The target is the SAP domain-containing protein from Pseudonocardiaceae.

Target sequence: MPEFEHIASGRRMTASGAEVEAAYEADGEWQRVQEPVKLTPKQQLQADAVALGLETEGTADELKARIGERLAVLREQAAELDIDGEDLSTVELAAAVDAALAK

Starting antibody Fv, heavy chain then light, each numbered sequentially: VH: EVQLVESGGGLVQPGGSLRLSCAASGFPYDDYPRHWVRQAPGKGLEWVASIRFEDGKTSYADSVKGRFTISADTSKNTAYLQMNSLRAEDTAVYYCARRQGSFDIGNVGLAYWGQGTLVTVSS VL: DIQMTQSPSSLSASVGDRVTITCRASQSIGNRLAWYQQKPGKAPKLLIYSASTLQSGVPSRFSGSRSGTDFTLTISSLQPEDFATYYCQQKEFRTLIITFGQGTKVEIK

Here is the predicted structure of the unmutated complex.
Amino acid sequence: MPEFEHIASGRRMTASGAEVEAAYEADGEWQRVQEPVKLTPKQQLQADAVALGLETEGTADELKARIGERLAVLREQAAELDIDGEDLSTVELAAAVDAALAK
Amino acid sequence: EVQLVESGGGLVQPGGSLRLSCAASGFPYDDYPRHWVRQAPGKGLEWVASIRFEDGKTSYADSVKGRFTISADTSKNTAYLQMNSLRAEDTAVYYCARRQGSFDIGNVGLAYWGQGTLVTVSS
Amino acid sequence: DIQMTQSPSSLSASVGDRVTITCRASQSIGNRLAWYQQKPGKAPKLLIYSASTLQSGVPSRFSGSRSGTDFTLTISSLQPEDFATYYCQQKEFRTLIITFGQGTKVEIK
Repeated sequence: MPEFEHIASGRRMTASGAEVEAAYEADGEWQRVQEPVKLTPKQQLQADAVALGLETEGTADELKARIGERLAVLREQAAELDIDGEDLSTVELAAAVDAALAK
Repeated sequence: EVQLVESGGGLVQPGGSLRLSCAASGFPYDDYPRHWVRQAPGKGLEWVASIRFEDGKTSYADSVKGRFTISADTSKNTAYLQMNSLRAEDTAVYYCARRQGSFDIGNVGLAYWGQGTLVTVSS
Repeated sequence: DIQMTQSPSSLSASVGDRVTITCRASQSIGNRLAWYQQKPGKAPKLLIYSASTLQSGVPSRFSGSRSGTDFTLTISSLQPEDFATYYCQQKEFRTLIITFGQGTKVEIK
């Protein structure tokens, strides 16, 4: 499965299909992973926080809580925007909301 | 890189209970929903239940509502299916499944599947 | 409730044949449809998502299309490894609810 990395945050996504892979490759914020590097649990939370525009300091529990608060806001926004986001991850949902707001 | 492993299947009498587990690995935090899908011997695929890890939102097929409860332990990247009041028609291989990540929100396909765990409900 | 009616329930075909399998949704589902291949004793394998997008690693002889609520999986030239059962799957808009078709068994003639 091809992997893509968000350049600023290190967040990893698996994506497959020619059109989806091309979209990630064309997006200047993502790059194709050549040799996968595993993140620790806390490093993954920090990457998610960066991708969501959140502070990365604190314990893993504090990071989870911060991400959860952002998620509550995102779900409210998604409902207002009529986004099919119930089965998306938090980072995917944030991207969908951002895309909808940019029109 | 993502692996799902189901466990907890076995032989049980009608009216009995079992708890299935779906353990995920390949990343330390996983907020993708988990789906349970079952397949009776010689039959097709049937969706059973889903849970969203972030807030615990659940959905159930009508055939299992009130009898099955899906839950999650996010610290272990594990989803559970508590099956109560089991009936012969619940006999099936139970799969755990998950989406791959995608910015295409129309991607509703389940790319990751476990190998399944067999539940047999028989007198 | 959205139902998926898959046809045929089975078919026999020879290597090299063009095979067509159809799913009909009881209501509009847009492109929220996926196709799976399953071999005995194995978990399903995702072939196509978003109605027509080929999953990475799936041979190009597989394709999907949509006309309204009718969805078609096509195998352009059947290979020996393609003898399997195929399922369609939908997801309801703004829910976690999933529905599978009944399946189509493709057998060697």

All structures and effects described here come from computation on modelled interfaces; none has been measured in an experiment.

Trial 1 makes three edits to the starting design: heavy Asp31Asn in CDR-H1, heavy Gly56Asp in CDR-H2 and light Arg94Gly in CDR-L3. The result is expected to be a weaker binder, so the baseline stays as it was. In the baseline, heavy Asp31 contacts target Ser89 and hydrogen-bonds to Thr90, while heavy Gly56 has no steady contact. Light Arg94 lies against target Asp82, Ile83 and Asp84 and forms a salt bridge with Asp82. The variant's own contacts can't be read with confidence. Glycine has no side chain to answer the acid at Asp82, which may be part of the loss, but the three edits aren't separated.

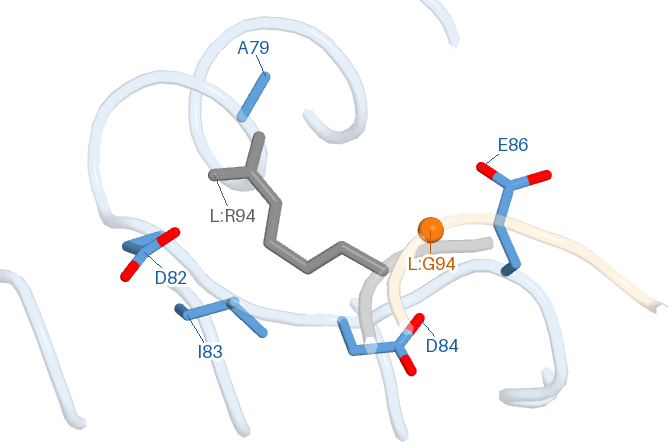
Light Arg94Gly, with the old side chain in gray, the new residue in orange and target residues including Asp82, Ile83 and Asp84 in blue. Throughout, dashed lines are the polar contacts of just the one model drawn; the text counts only contacts that most of the models share.

Trial 2 combines heavy Arg52Ile in CDR-H2 with light Tyr49Arg in the framework and light Thr53Arg in CDR-L2. Computed binding goes down by a large margin, and the edits are dropped. Heavy Arg52 starts out in a salt bridge with target Glu86, close to the like-charged Arg75. Light Tyr49 hydrogen-bonds to the backbone of target Ser16 and touches Val20; light Thr53 only grazes Glu19. The model gives no reliable placement for the new side chains. Isoleucine carries no charge to pair with Glu86, a likely cost, though the light-chain edits may share the blame.

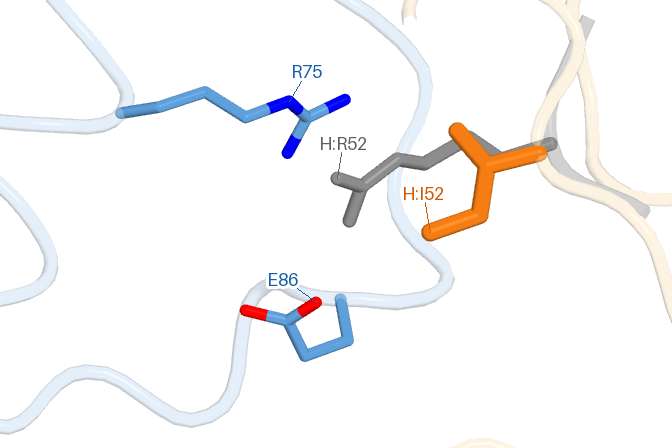
Heavy Arg52Ile, laid onto the earlier design's pose, beside target Arg75 and Glu86.

Trial 3 is a single edit in CDR-L3, light Leu96Asn. The modelled interface deteriorates badly, and the baseline keeps its leucine. Leu96 rests against target Glu86 and Asp87. How the asparagine sits is uncertain, but because nothing else changes, the predicted loss belongs to this position. A plausible reason is that asparagine is polar and gives up leucine's greasy surface.

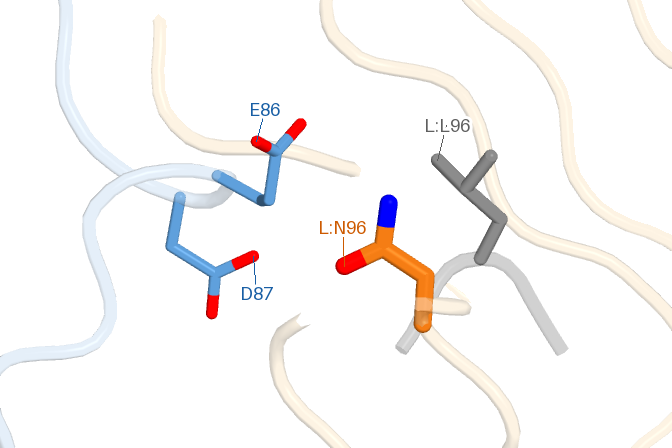
Light Leu96Asn beside target Glu86 and Asp87.

Trial 4 pairs heavy Pro33Ala in CDR-H1 with light Lys91Arg in CDR-L3. This version is expected to be a much stronger binder, and both edits carry forward into a new baseline. Heavy Pro33 packs against target Asp87, whereas Ala33 makes only slight contact there. Light Lys91 has salt bridges with target Asp84 and Asp87; Arg91 keeps the one with Asp84. Elsewhere, heavy Tyr32 gains a hydrogen bond to target Glu92 and heavy His35 gains one to Asp87, while heavy Arg99 loses its salt bridge with Asp87. The smaller alanine may let the heavy chain settle differently, but the trial can't say which edit matters more.

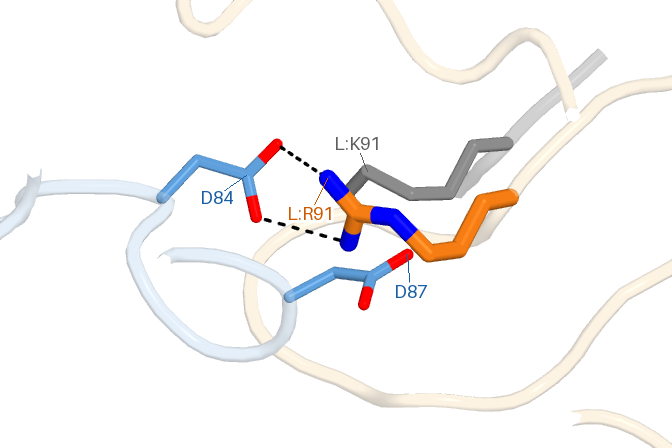
Light Lys91Arg beside target Asp84 and Asp87.

Trial 5 changes one residue in CDR-H3, heavy Ser102Arg. Binding is predicted to be severely impaired, and the baseline is unchanged. The backbone of Ser102 hydrogen-bonds to target Glu92. The arginine can't be placed with confidence. Its positive charge might seem welcome near a glutamate, so the likelier problem is its bulk at a position held by a small residue.

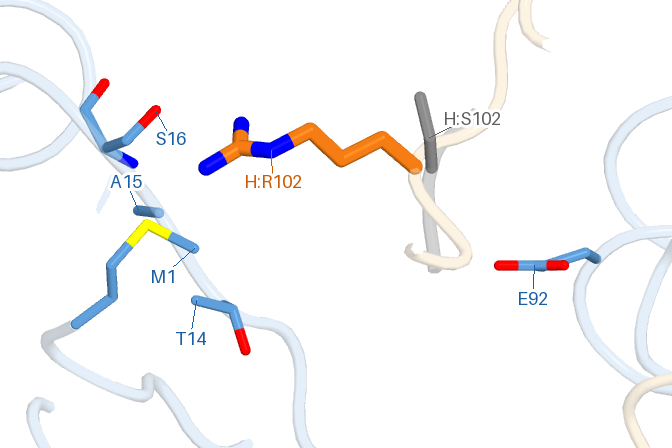
Heavy Ser102Arg, laid onto the earlier design's pose, with target residues including Ser16 and Glu92.

Trial 6 tests heavy Glu54Asp in CDR-H2, on its own. The modelled interface improves, and Asp54 joins the baseline. Glu54 packs on target Leu71 in the previous model; Asp54 keeps that contact and adds a salt bridge with Arg75. Heavy Arg52 also regains a hydrogen bond to the backbone of target Glu86, while heavy Asp31 loses one to Thr90. The shorter acid probably suits the arginine here, since the charge is the same and only the length differs.

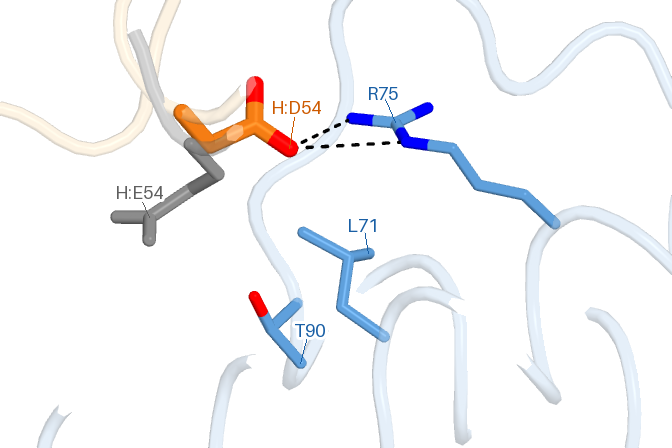
Heavy Glu54Asp with target Leu71, Arg75 and Thr90.

Trial 7 brings together heavy Pro28Phe in CDR-H1 and heavy Gly101Pro in CDR-H3. Computed binding is essentially level with the baseline, which therefore stays in place. Pro28 touches target Thr40, Pro41 and Gln44, whereas Phe28 keeps only Pro41. Position 101 brushes Glu92 before and after. Heavy Asp31 gains a hydrogen bond to target Thr90, and heavy Arg52 loses its bond to the Glu86 backbone. Gains and losses seem to offset each other, and a larger aromatic ring at position 28 finds no extra contact.

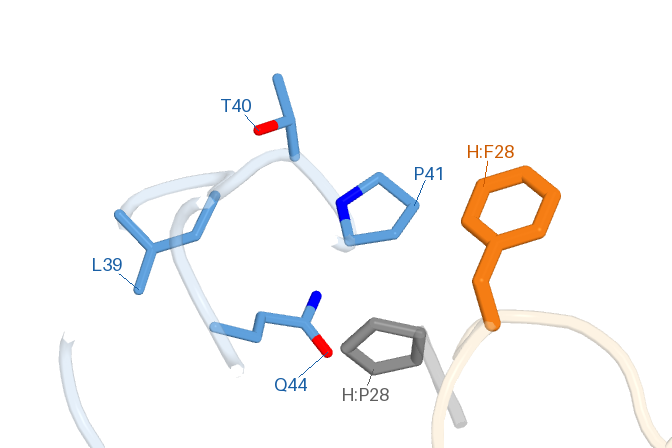
Heavy Pro28Phe with target Leu39, Thr40, Pro41 and Gln44.

Trial 8 makes one edit near the end of CDR-H3, heavy Tyr112Asp. It is predicted to impair binding, so the tyrosine remains. Neither residue has a steady contact with the target, and the one recorded change is a gain: a hydrogen bond from heavy Asp31 to target Thr90. The contacts don't explain this result.

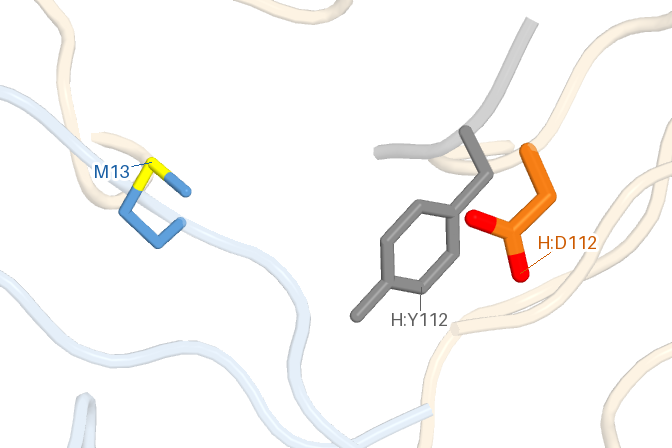
Heavy Tyr112Asp, with target Met13 drawn nearby.

Trial 9 groups three heavy-chain edits: Asp31Gln in CDR-H1, Asp55Gly in CDR-H2 and Gly101Pro in CDR-H3. The combination is expected to be a stronger binder, and all three become part of the baseline. Asp31 has a salt bridge with target Arg11 but also sits near the like-charged Asp48; Gln31 keeps only its packing on Ser89. Asp55 gives up a salt bridge with Arg75, and Pro101 still barely meets Glu92. In exchange, heavy Ala33 now packs on target Asp87, Phe53 on Leu71 and Lys57 on Glu86. Removing a negative charge near Asp48 may help, though no single edit can be credited.

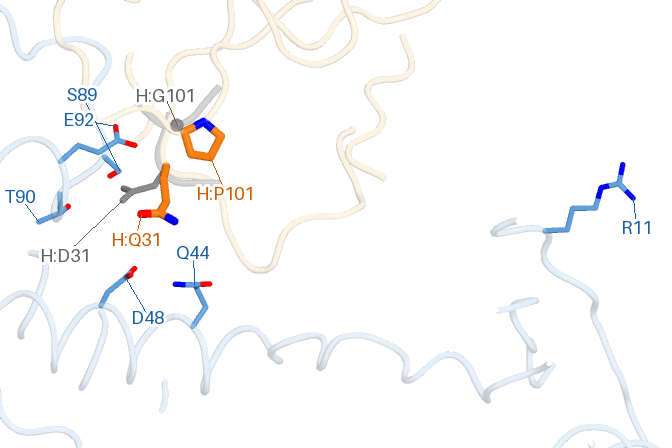
Heavy Asp31Gln and Gly101Pro with target residues including Arg11, Asp48, Ser89 and Glu92.

Trial 10 puts heavy His35Glu in CDR-H1 together with light Arg32Pro in CDR-L1 and light Arg91Asn in CDR-L3. Computed binding goes down sharply, and the baseline holds. His35 hydrogen-bonds to target Asp87, and light Arg32 and Arg91 each form a salt bridge with Asp84. The new contacts are too uncertain to interpret. Taken as a group, the edits remove two positive charges facing an acidic patch and add a negative one, which probably accounts for much of the drop.

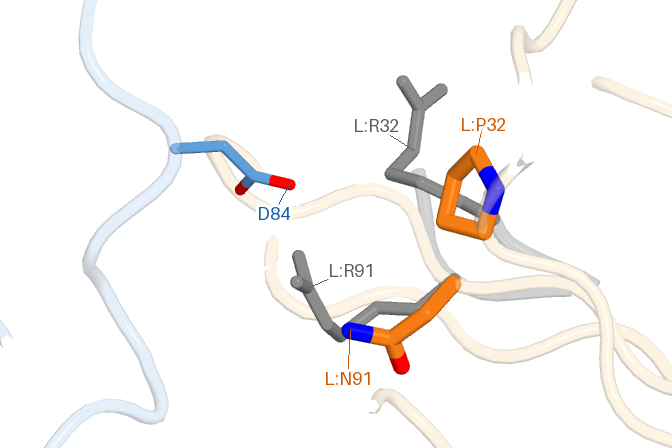
Light Arg32Pro and Arg91Asn, laid onto the earlier design's pose, beside target Asp84.

Trial 11 joins heavy Ser102Gln in CDR-H3 to light Thr95Asn in CDR-L3. The pair is expected to make a weaker binder, and neither edit is kept. Position 102 retains its backbone hydrogen bond to target Glu92, and position 95 has only slight contact with Asp84 and Glu86 either way. Heavy Arg99 gains a hydrogen bond to the Asp87 backbone, but heavy Phe103 no longer packs on Val91. That lost hydrophobic contact may contribute; which edit causes it is unclear.

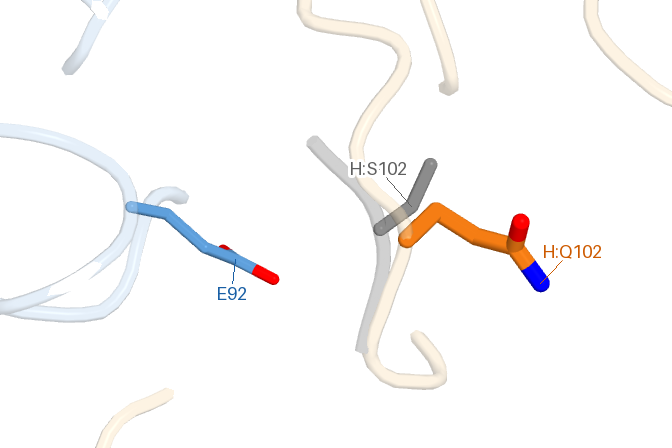
Heavy Ser102Gln beside target Glu92.

Trial 12 alters heavy Asp54Gln in CDR-H2, heavy Arg99Asn in CDR-H3 and light Thr95Glu in CDR-L3. The modelled interface deteriorates greatly, leaving the baseline untouched. Asp54 holds a salt bridge with target Arg75, and Arg99 holds one with Glu92 while packing on Asp87. No dependable picture of the replacements emerges. Two charged partners become neutral and a new acid arrives near target Asp84 and Glu86, so the likely cause is lost charge pairing, with the shares unknown.

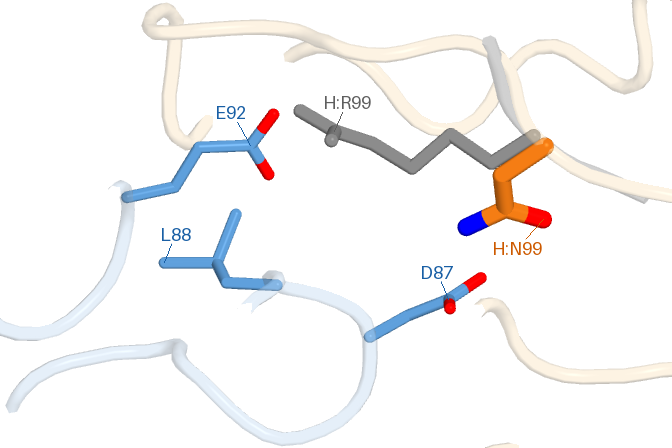
Heavy Arg99Asn, laid onto the earlier design's pose, with target Asp87, Leu88 and Glu92.

Trial 13 includes heavy Ser102Thr in CDR-H3 and two CDR-L3 edits, light Phe93Trp and light Arg94Ile. Binding is predicted to be heavily impaired, and the baseline carries on unchanged. Light Phe93 packs on target Asp82 and Asp84. Light Arg94 has a salt bridge with Asp82 and further hydrogen bonds to Ile83 and Asp84. The variant's contacts are not clear enough to compare. Isoleucine can't replace arginine's charge beside Asp82, a probable factor among three unseparated edits.

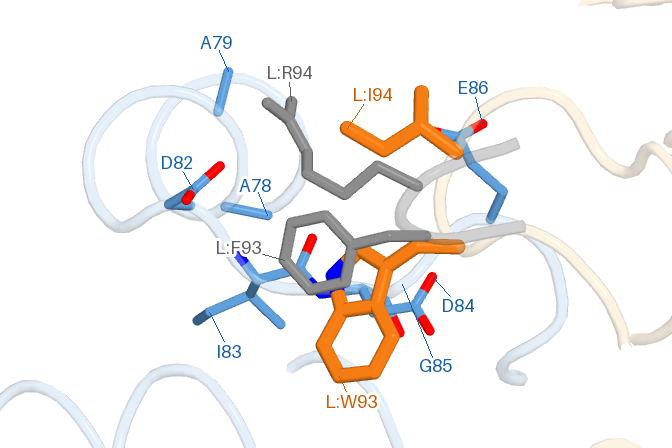
Light Phe93Trp and Arg94Ile, laid onto the earlier design's pose, with target residues including Asp82, Ile83 and Asp84.

Trial 14 returns one CDR-H2 residue to its original identity, heavy Asp54Glu. Computed binding goes down, and Asp54 stays. The aspartate's salt bridge with target Arg75 disappears, while Glu54 packs on Leu71 instead. Heavy Tyr29 also loses its contacts with target Gln44 and Asp48. As in trial 6, the shorter acid appears to fit Arg75 better.

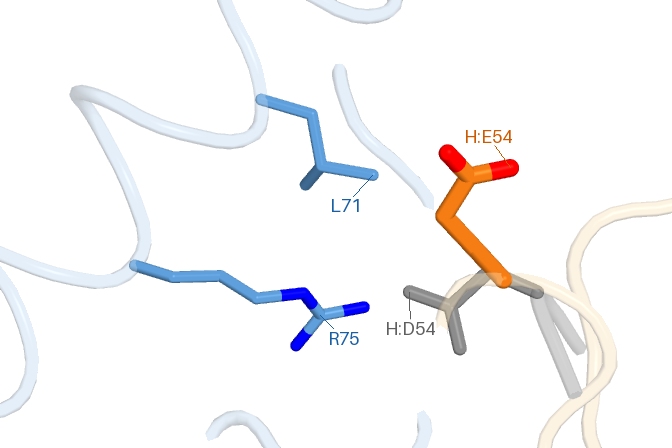
Heavy Asp54Glu beside target Leu71 and Arg75.

Trial 15 swaps two CDR-L3 residues, light Arg91Ile and light Phe93Ile. The result is expected to be a far weaker binder, and the baseline stands. Arg91 supplies a salt bridge to target Asp84, and Phe93 packs on Asp82 and Asp84. The isoleucines have no trustworthy placement. An uncharged residue at 91 can't pair with Asp84, which probably hurts, but losing the aromatic ring at 93 may matter as well.

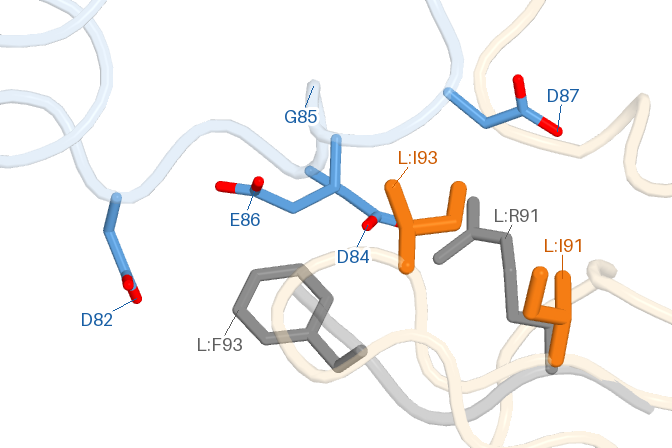
Light Arg91Ile and Phe93Ile, laid onto the earlier design's pose, with target residues including Asp82, Asp84 and Asp87.

The overall best is the design from trial 9, predicted to bind far better than the start. It carries heavy Asp31Gln, Pro33Ala, Glu54Asp, Asp55Gly and Gly101Pro, and light Lys91Arg.

Final design: VH: EVQLVESGGGLVQPGGSLRLSCAASGFPYDQYARHWVRQAPGKGLEWVASIRFDGGKTSYADSVKGRFTISADTSKNTAYLQMNSLRAEDTAVYYCARRQPSFDIGNVGLAYWGQGTLVTVSS VL: DIQMTQSPSSLSASVGDRVTITCRASQSIGNRLAWYQQKPGKAPKLLIYSASTLQSGVPSRFSGSRSGTDFTLTISSLQPEDFATYYCQQREFRTLIITFGQGTKVEIK

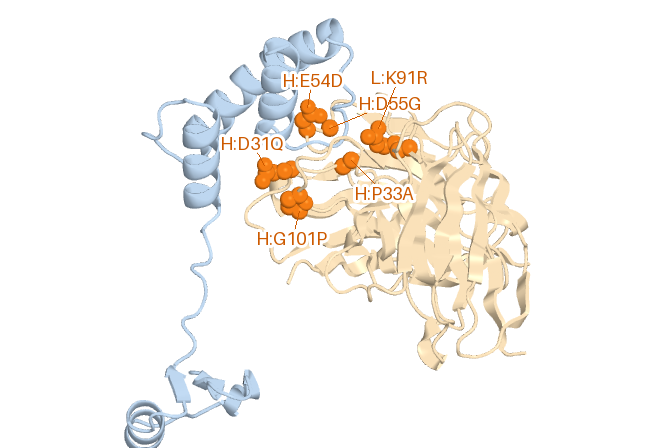
The whole final complex, with the target in pale blue, the binder in pale orange and the side chains that differ from the start as orange spheres.

This target presents an acidic stretch, Asp82 to Asp87 with Glu92 nearby, and the predictions favor meeting it with positive charge. Light Arg32, Arg91 and Arg94 and heavy Arg52 and Arg99 all form salt bridges there. Every trial that neutralizes any of them is predicted to do worse, though always alongside other edits. New acids facing this stretch, as at heavy 35 or light 95, are best avoided on the same evidence.

Target Arg75 wants the opposite: a short acid at heavy 54. Aspartate beats glutamate in both single-edit comparisons, which makes this one of the firmest lessons. Light Leu96 should stay hydrophobic, since asparagine alone is predicted to cost a great deal. Light Phe93 is best kept aromatic and no larger, a more tentative point because its replacements were never tested alone.

Heavy 102 favors small serine: arginine fails on its own in the models, and glutamine and threonine appear only in weaker combinations. Heavy Tyr112 is worth keeping even without a visible contact. Around heavy Tyr32, Ala33 and Phe103, the predictions favor preserving the contacts with target Asp87, Leu88, Val91 and Glu92. Glutamine at heavy 31, glycine at 55 and proline at 101 are supported only as a set.